# A helical minibinder against a marmot immunoglobulin domain

The target is an immunoglobulin domain-containing protein from Marmota monax: MLLQASAEEVLEGESLFLRCHGWRNWKIKKVIYYKDDMALKYSYKNQVFSITNASLNDSGSYFCKGLLQKQPCVSEPLRITVIKGELVREKEIVHSRERREDI

The starting design is a 94-residue minibinder: SRRTKKILKAIVDKLTAIALKRIKQEKKDAKREYKILRRWVMKMLAKASSSKEKQQQYQLLQNLKNGKKMELKQLKQLKNRVKRTSRILHRIIA

Predicted complex (target, then binder):
């Protein structure tokens, strides 16, 4: 199970989108999204979790827990960094790939 | 024919029993899964340090409870539909 992000580096004020993703489109339901030590959001049907108007405080280590084919599963953590716009001009968007945890 | 009607009714009864058994299992699964999710959030609530963080965890607990209620309601509605369909099919065969 993998946490997907729209970007690992996000401009302050822009939106960040996160989705917990299953192996080969297997059903994931009842997902809880976490940042560092805190649960942030519950998604019954695994809808995209969005953070609008990102602030520097939204930087952190994100992961999700959910039910993959009715089995408890946890994603690898993904580091998200929110940066000030003046620092971004030469950066490229980086895709995140996380190792899936088989259960 | 009378024999054909008897066979069709038996098929309807078997399919109905399979569907109801699956719904019963899904209800058991929904309750068990709620307990797992609730335990995950309760662990985070124990770690929350600010009143804002605690309130966020309480809101998540309420969302879990509402999700369970909605899932169980949908399974009850499905069960009622299965029973109604069985009655209709028996009338058509008769």
């Amino acid at each position: 199970m993998l946490l997907q992000a729209s970007a690992e580096e996000v401009l302050e004020g822009e939106s960040l989108f996160l989705r917990c993703h299953g192996w080969r489109n297997w059903k994931i339901k009842k997902v809880i999204y976490y940042k560092d030590d805190m649960a942030l959001k519950y998604s019954y049907k695994n809808q995209v979790f969005s953070i609008t108007n990102a602030s520097l405080n939204d930087s952190g280590s994100y992961f999700c827990k959910g039910l993959l084919q009715k089995q408890p599963c946890v994603s690898e953590p993904l580091r998200i960094t929110v940066i000030k716009g003046e620092l971004v001009r030469e950066k490229e968007i980086v895709h995140s790939r996380e190792r899936r945890e088989d259960i | 024919s009378r024999r054909t009607k008897k066979i069709l009714k038996a098929i309807v009864d078997k399919l109905t029993a399979i569907a109801l058994k699956r719904i019963k299992q899904e209800k058991k699964d929904a309750k068990r899964e709620y307990k797992i999710l609730r335990r995950w959030v309760m662990k985070m609530l124990a770690k929350a340090s600010s009143s804002k963080e605690k309130q966020q965890q309480y809101q998540l607990l309420q969302n879990l409870k509402n999700g369970k209620k909605m899932e169980l309601k949908q399974l009850k509605q499905l069960k009622n539909r299965v029973k109604r369909t069985s009655r209709i099919l028996h009338r058509i065969i008769a």

The site lies mainly on the target's strands, including Ile32, Tyr34, Met38 to Tyr42 and Lys65 to Leu67, with loop residues such as Lys30, Asp37, Tyr44 and Lys70 around them. The binder meets it with two helices. All structures and outcomes here are computed, and none has been checked by experiment.

## The faces of the two helices

Is the binder predicted to be weaker or stronger with leucine in place of Gln57? Weaker. Gln57, on the second helix, rests against target Met38 and hydrogen-bonds to the backbone of target Ala39. Leucine cannot form that bond and only grazes Ala39, while binder Leu60 loses contact with target Leu40. The starting design remains the best design so far.

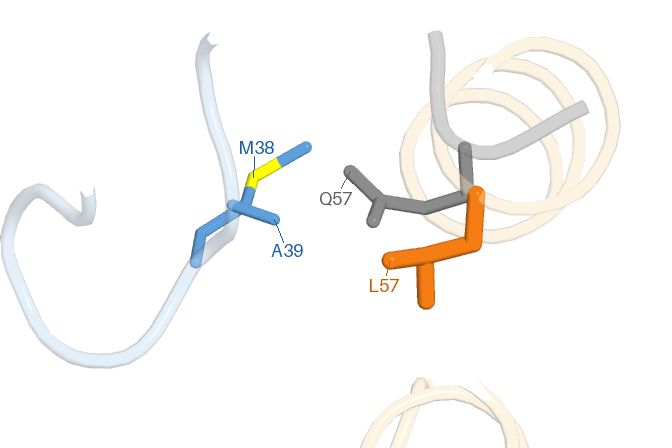
Leucine in place of Gln57 near target Met38 and Ala39, with the old side chain gray, the new one orange and target residues blue. Each close-up shows one of several predicted models, with close polar atoms joined by dashes; the discussion ignores those that don't recur across predictions.

Would arginine in place of Glu33 make predicted binding worse or better? Far worse. This first-helix glutamate forms a salt bridge with target Lys30 and lies against target Leu67. With arginine, the model finds no reliable placement for the binder, probably because a positive charge now faces the lysine.

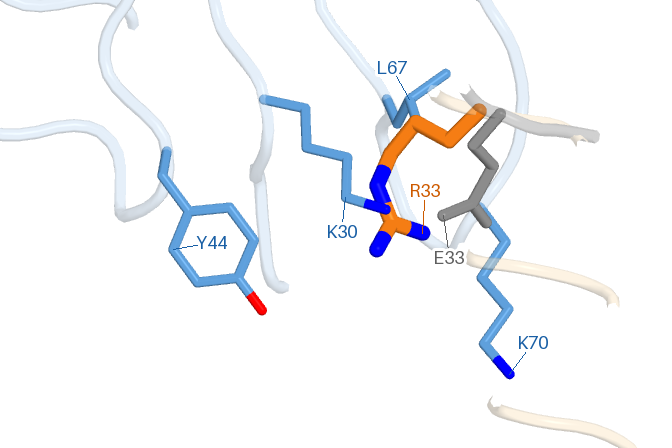
Arginine in place of Glu33, overlaid on the earlier pose, with target Lys30, Tyr44, Leu67 and Lys70.

How does phenylalanine in place of Asn63 alter modelled binding? It erodes it. Both side chains merely brush target Tyr42 from the second helix. The ring gains no real packing, though the contacts do not explain the loss.

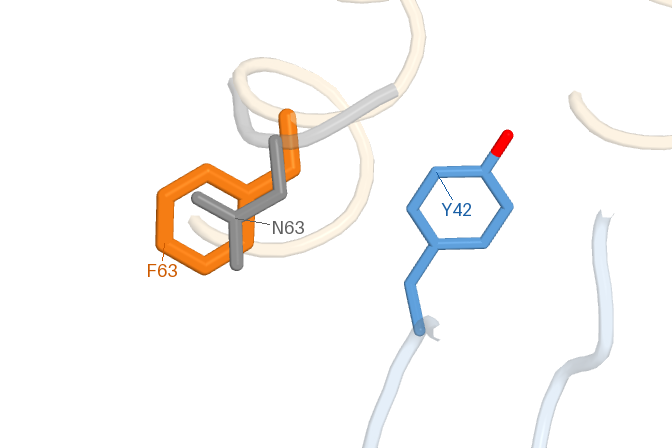
Phenylalanine in place of Asn63, beside target Tyr42.

What is the predicted effect of glycine in place of Leu60? Strongly negative. Leu60 lies across the target strand from Ala39 to Tyr42, and without it no convincing complex emerges. Glycine removes that nonpolar cover and may also loosen the helix.

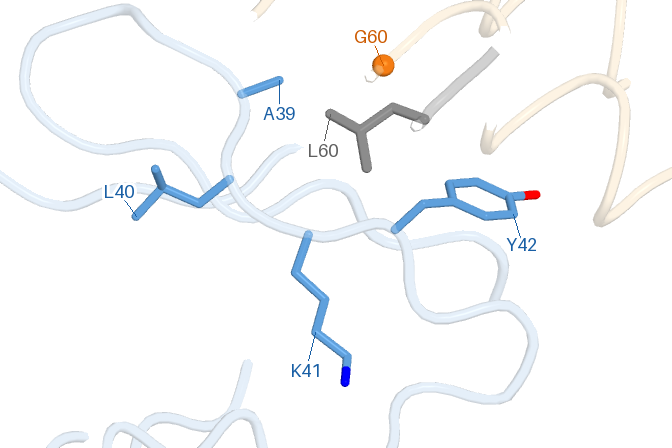
Glycine in place of Leu60, with target Ala39, Leu40, Lys41 and Tyr42.

What is methionine in place of Leu37 expected to do to binding? Diminish it. Either residue reaches from the first helix to target Lys30 and Tyr42. With the partners unchanged, one can only guess that the more flexible methionine fits less snugly.

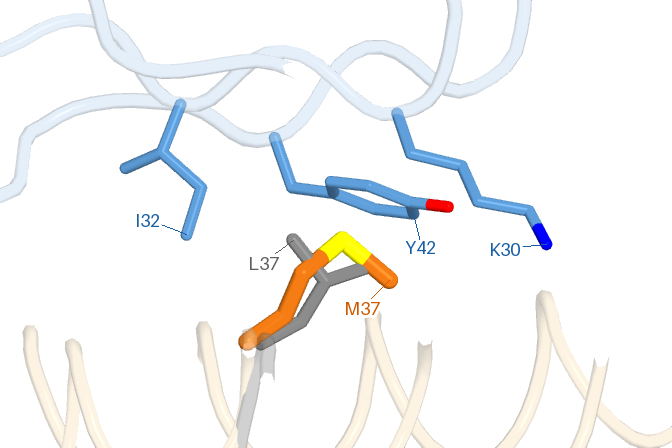
Methionine in place of Leu37, with target Lys30, Ile32 and Tyr42.

With isoleucine in place of Trp40 and glutamine in place of Leu60, is predicted binding weaker or stronger? Much weaker, and the binder's placement becomes uncertain. The tryptophan had covered target Ile32, Lys65, Gly66 and Pro72. This step shrinks that broad side chain and also makes position 60 polar, so the blame cannot be divided.

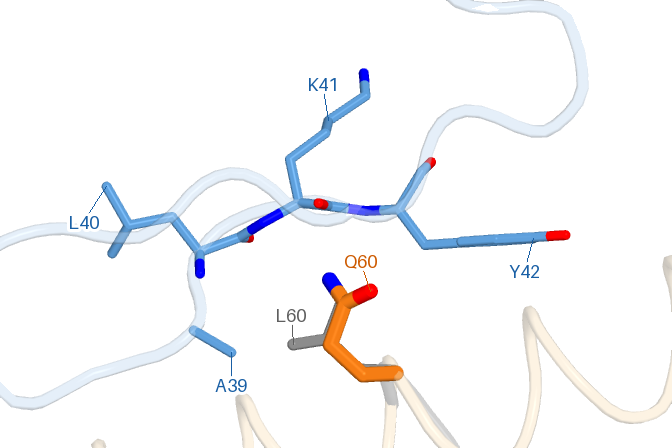
Glutamine in place of Leu60, overlaid on the earlier pose, with target Ala39 to Tyr42.

## Around target Tyr42 and Lys30

Would glutamine in place of Asn63, together with isoleucine in place of Leu64, make the modelled binding worse or better? Better. Position 63 still only skims target Tyr42, and isoleucine sits against that ring as leucine did. Elsewhere, binder Asp29 gains packing against target Lys70 and binder Tyr34 against target Lys30, while Leu60 leaves Tyr42. The interface may have settled differently, but neither change can be credited alone. Both are carried forward in the best design so far.

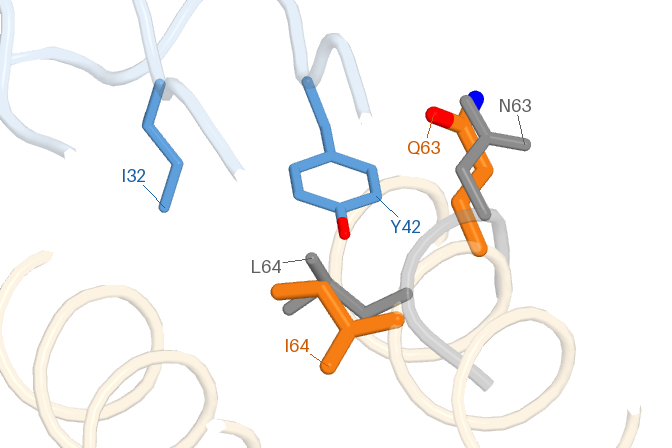
Glutamine in place of Asn63 and isoleucine in place of Leu64, with target Ile32 and Tyr42.

How does aspartate in place of Glu33 affect predicted binding? It erodes it. Aspartate keeps the salt bridge to target Lys30 and the contact with Leu67, but misses target Lys70, which glutamate touches in this design. Leu60 returns to target Tyr42 without making up the difference. Reach appears to matter here as well as charge, and Glu33 stays.

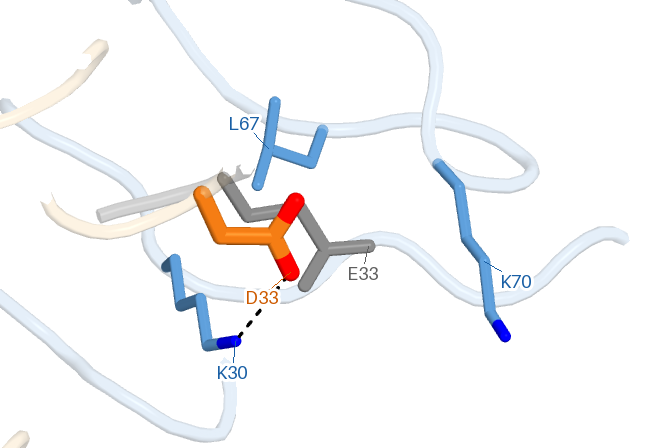
Aspartate in place of Glu33, with target Lys30, Leu67 and Lys70.

What effect is lysine in place of Glu71 computed to have? A strongly negative one. Glu71 pairs with target Lys30 from the second helix, and reversing its charge leaves no dependable binding arrangement. Repulsion between the lysines is the likely cause.

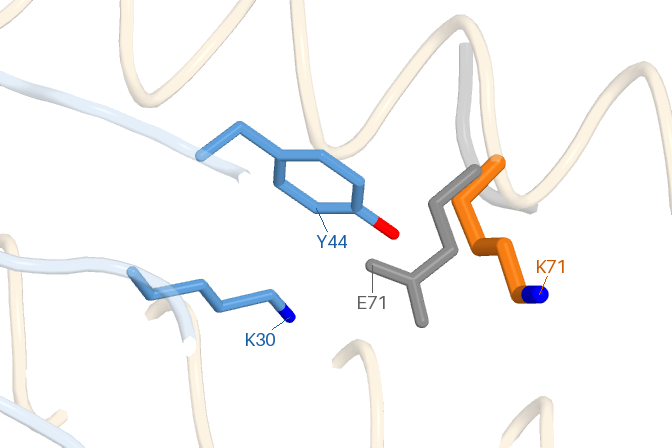
Lysine in place of Glu71, with target Lys30 and Tyr44.

What is serine in place of Gly67 expected to do to binding? Enhance it. This second-helix glycine has no lasting contact with the target, whereas serine nestles against target Tyr42 and hydrogen-bonds to it. A small hydroxyl-bearing side chain seems to suit the gap, and may also steady the helix. Ser67 joins the best design so far.

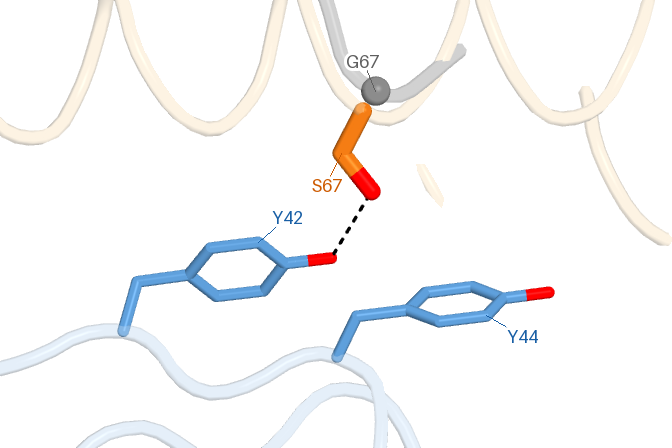
Serine in place of Gly67, with target Tyr42 and Tyr44.

## From target Asp37 to Tyr44

On this updated design, is predicted binding weaker or stronger with leucine in place of Gln57? Neither. The bond to the backbone of target Ala39 is lost again, but leucine now lies against target Met38, and binder Gln56 shifts from target Leu40 to Met38. That packing may compensate here, as it did not in the starting design. Gln57 is kept.

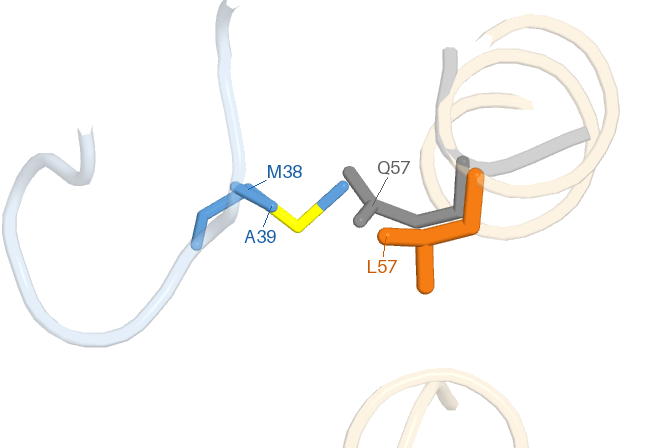
Leucine in place of Gln57, with target Met38 and Ala39.

Would histidine in place of Lys47 make the binder worse or better in the model? Neither, to any clear degree. Lys47, late in the first helix, scarcely reaches target Asp37, and histidine makes no consistent contact. There seems to be little to lose, and the lysine stays.

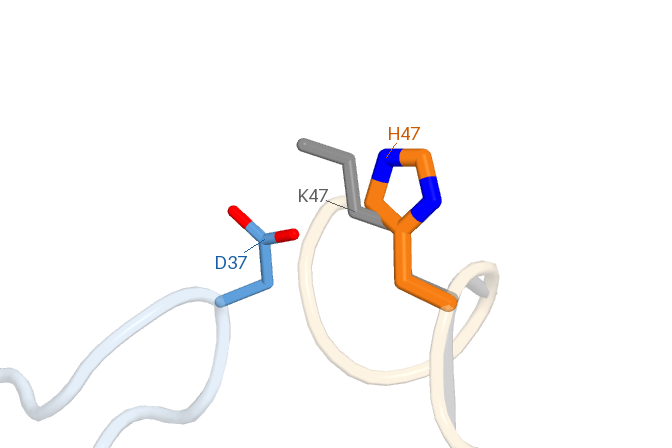
Histidine in place of Lys47, near target Asp37.

With Ser67 present, how does lysine in place of Glu71 alter predicted binding? It erodes it severely. The glutamate bridges to target Lys30 and leans on target Tyr44, and the lysine variant again has no trustworthy pose. The serine's added contact evidently cannot offset the reversed charge.

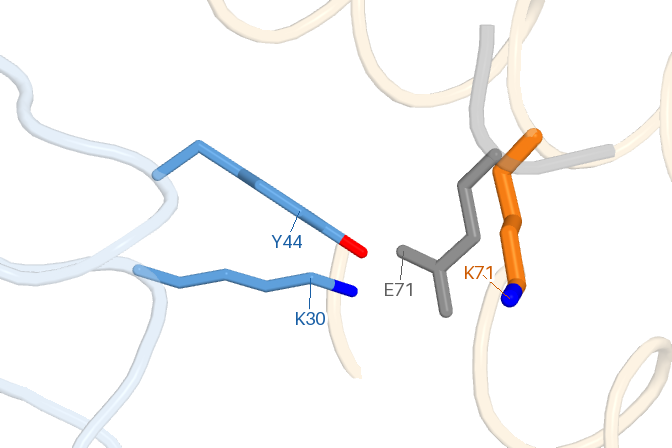
Lysine in place of Glu71, beside target Lys30 and Tyr44.

What is the predicted effect of glutamine in place of Ile64? Strongly negative. Isoleucine presses on target Tyr42, and with glutamine the model cannot place the binder with confidence. Since leucine also packs here, the likely need is for a nonpolar side chain against the ring.

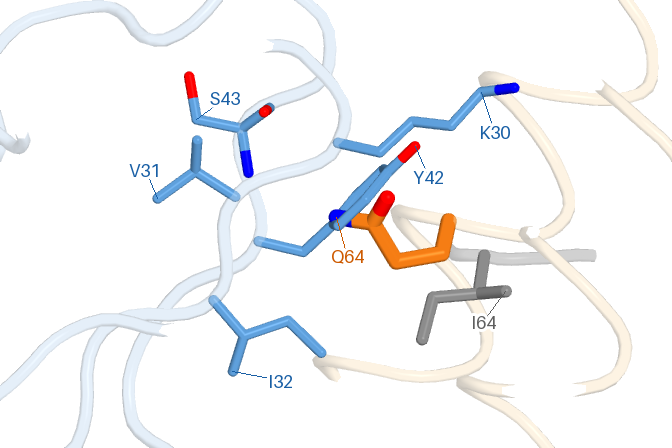
Glutamine in place of Ile64, overlaid on the earlier pose, with target Lys30, Val31, Ile32, Tyr42 and Ser43.

What is aspartate in place of Glu71 expected to do to binding? Next to nothing. It retains the salt bridge with target Lys30 and the packing against target Tyr44, to which it also hydrogen-bonds. Binder Ser67 and Met70 gain contact with that tyrosine, while binder Tyr34 loses Lys30. Charge seems to count for more than length at this position. Glu71 remains.

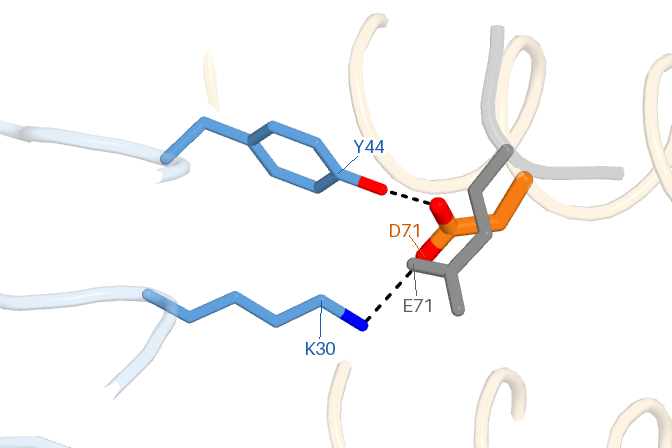
Aspartate in place of Glu71, with target Lys30 and Tyr44.

## The flanks at target Met38 and Lys70

Is the binder predicted to be weaker or stronger with alanine in place of Met44? Stronger. The first-helix methionine lies against target Tyr34, Asp37 and Met38, while alanine only grazes these and Ala39. Lighter contact does not itself explain a gain, but the methionine may have been crowding the surface, and alanine favors helices. Ala44 is carried into the best design so far.

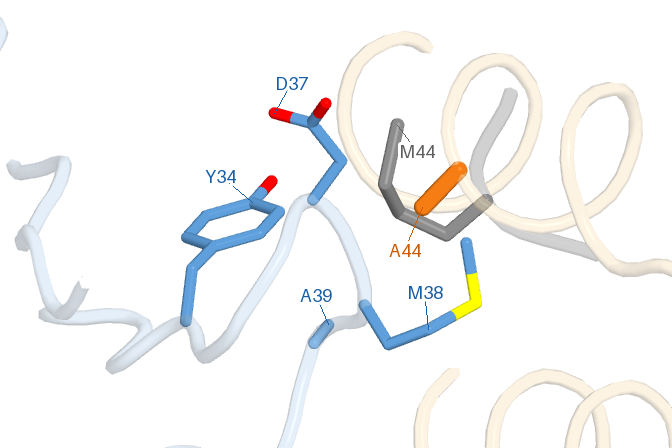
Alanine in place of Met44, with target Tyr34, Asp37, Met38 and Ala39.

Would isoleucine in place of Gln56 make computed binding worse or better? It comes out about the same. Gln56 rests on target Leu40 from the second helix, whereas isoleucine just brushes target Ala39. Binder Ala48 also loses target Met38, and Glu71 loses a hydrogen bond to target Tyr44. These contacts appear dispensable, but with no gain Gln56 stays.

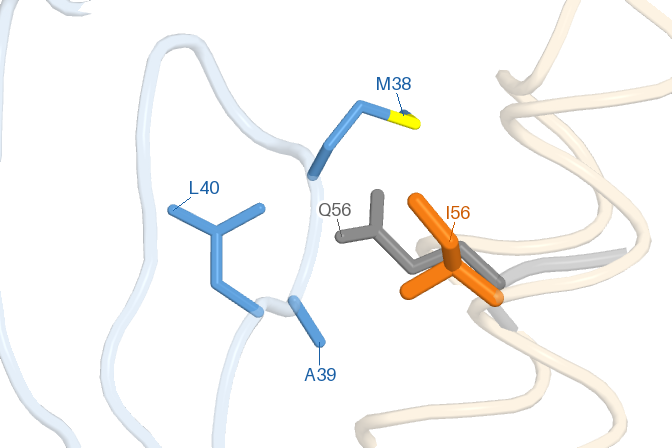
Isoleucine in place of Gln56, with target Met38, Ala39 and Leu40.

How does aspartate in place of Glu26 affect predicted binding? It leaves it essentially as is. Both acids form a salt bridge from the first helix to target Lys70, whose long, flexible side chain can presumably meet either. Glu26 is retained.

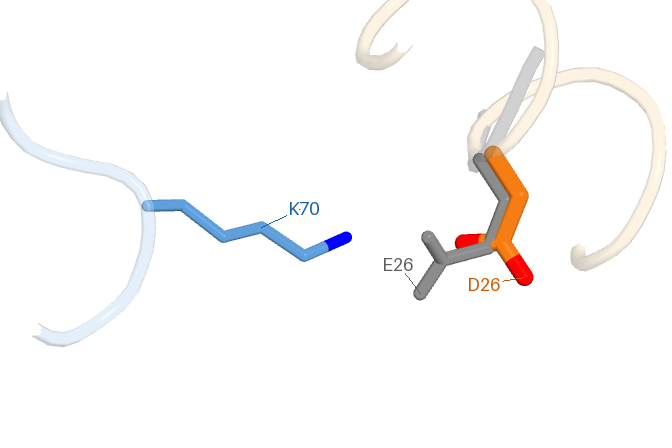
Aspartate in place of Glu26, with target Lys70.

What is the modelled effect of glutamine in place of Ala48? Neutral. From the loop between the helices, glutamine keeps the contact with target Met38 and hydrogen-bonds to the backbone of target Asp37. Binder Lys47 gains a salt bridge to Asp37, and Gln56 moves from target Leu40 to Met38. Water may compete for these polar bonds at the rim, and the change is not kept.

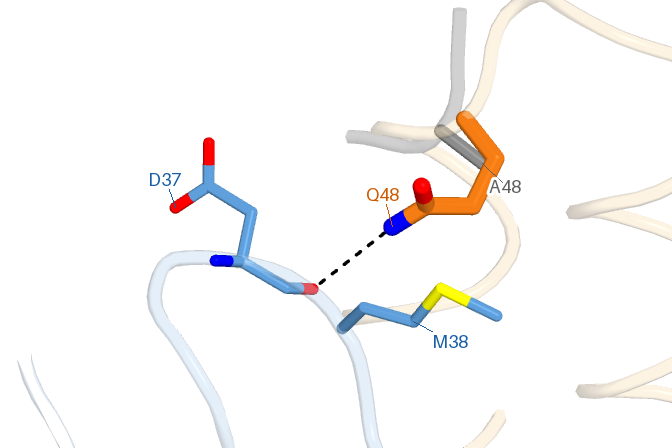
Glutamine in place of Ala48, with target Asp37 and Met38.

## What the target wants

The best design overall carries Ala44, Gln63, Ile64 and Ser67. It is predicted to bind far better than the start, with a confidently modelled interface: SRRTKKILKAIVDKLTAIALKRIKQEKKDAKREYKILRRWVMKALAKASSSKEKQQQYQLLQQIKNSKKMELKQLKQLKNRVKRTSRILHRIIA

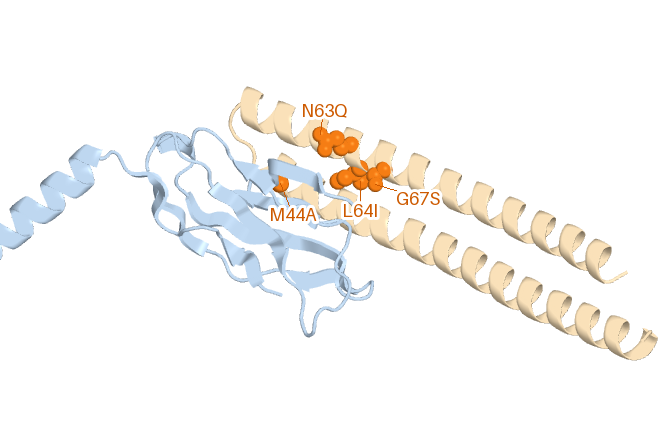
The final complex, with the target pale blue, the binder pale orange and the side chains that differ from the start as orange spheres.

The predictions favor a nonpolar center: leucine at binder position 60 across target Ala39 to Lys41, leucine over methionine at 37, and an aliphatic residue such as isoleucine at 64 against target Tyr42. Trp40 covers target Lys65, Gly66 and Pro72, although it is never changed alone. Small residues suit the nearby positions, with serine at 67 bonding to Tyr42 and alanine at 44.

They also favor acids facing the target's lysines. Target Lys30 calls for glutamate at binder position 33 and either acid at 71, while Asp29 and either acid at 26 meet target Lys70. Glutamine is the safer choice at 57, and positions 47, 48 and 56 tolerate the changes tried without benefit.

The changes most damaging to predicted binding, and so the ones to avoid, are a positive charge at 33 or 71, glycine at 60 and glutamine at 64. Phenylalanine at 63 is also disfavored, and extra contacts at the rim do not by themselves promise a better design.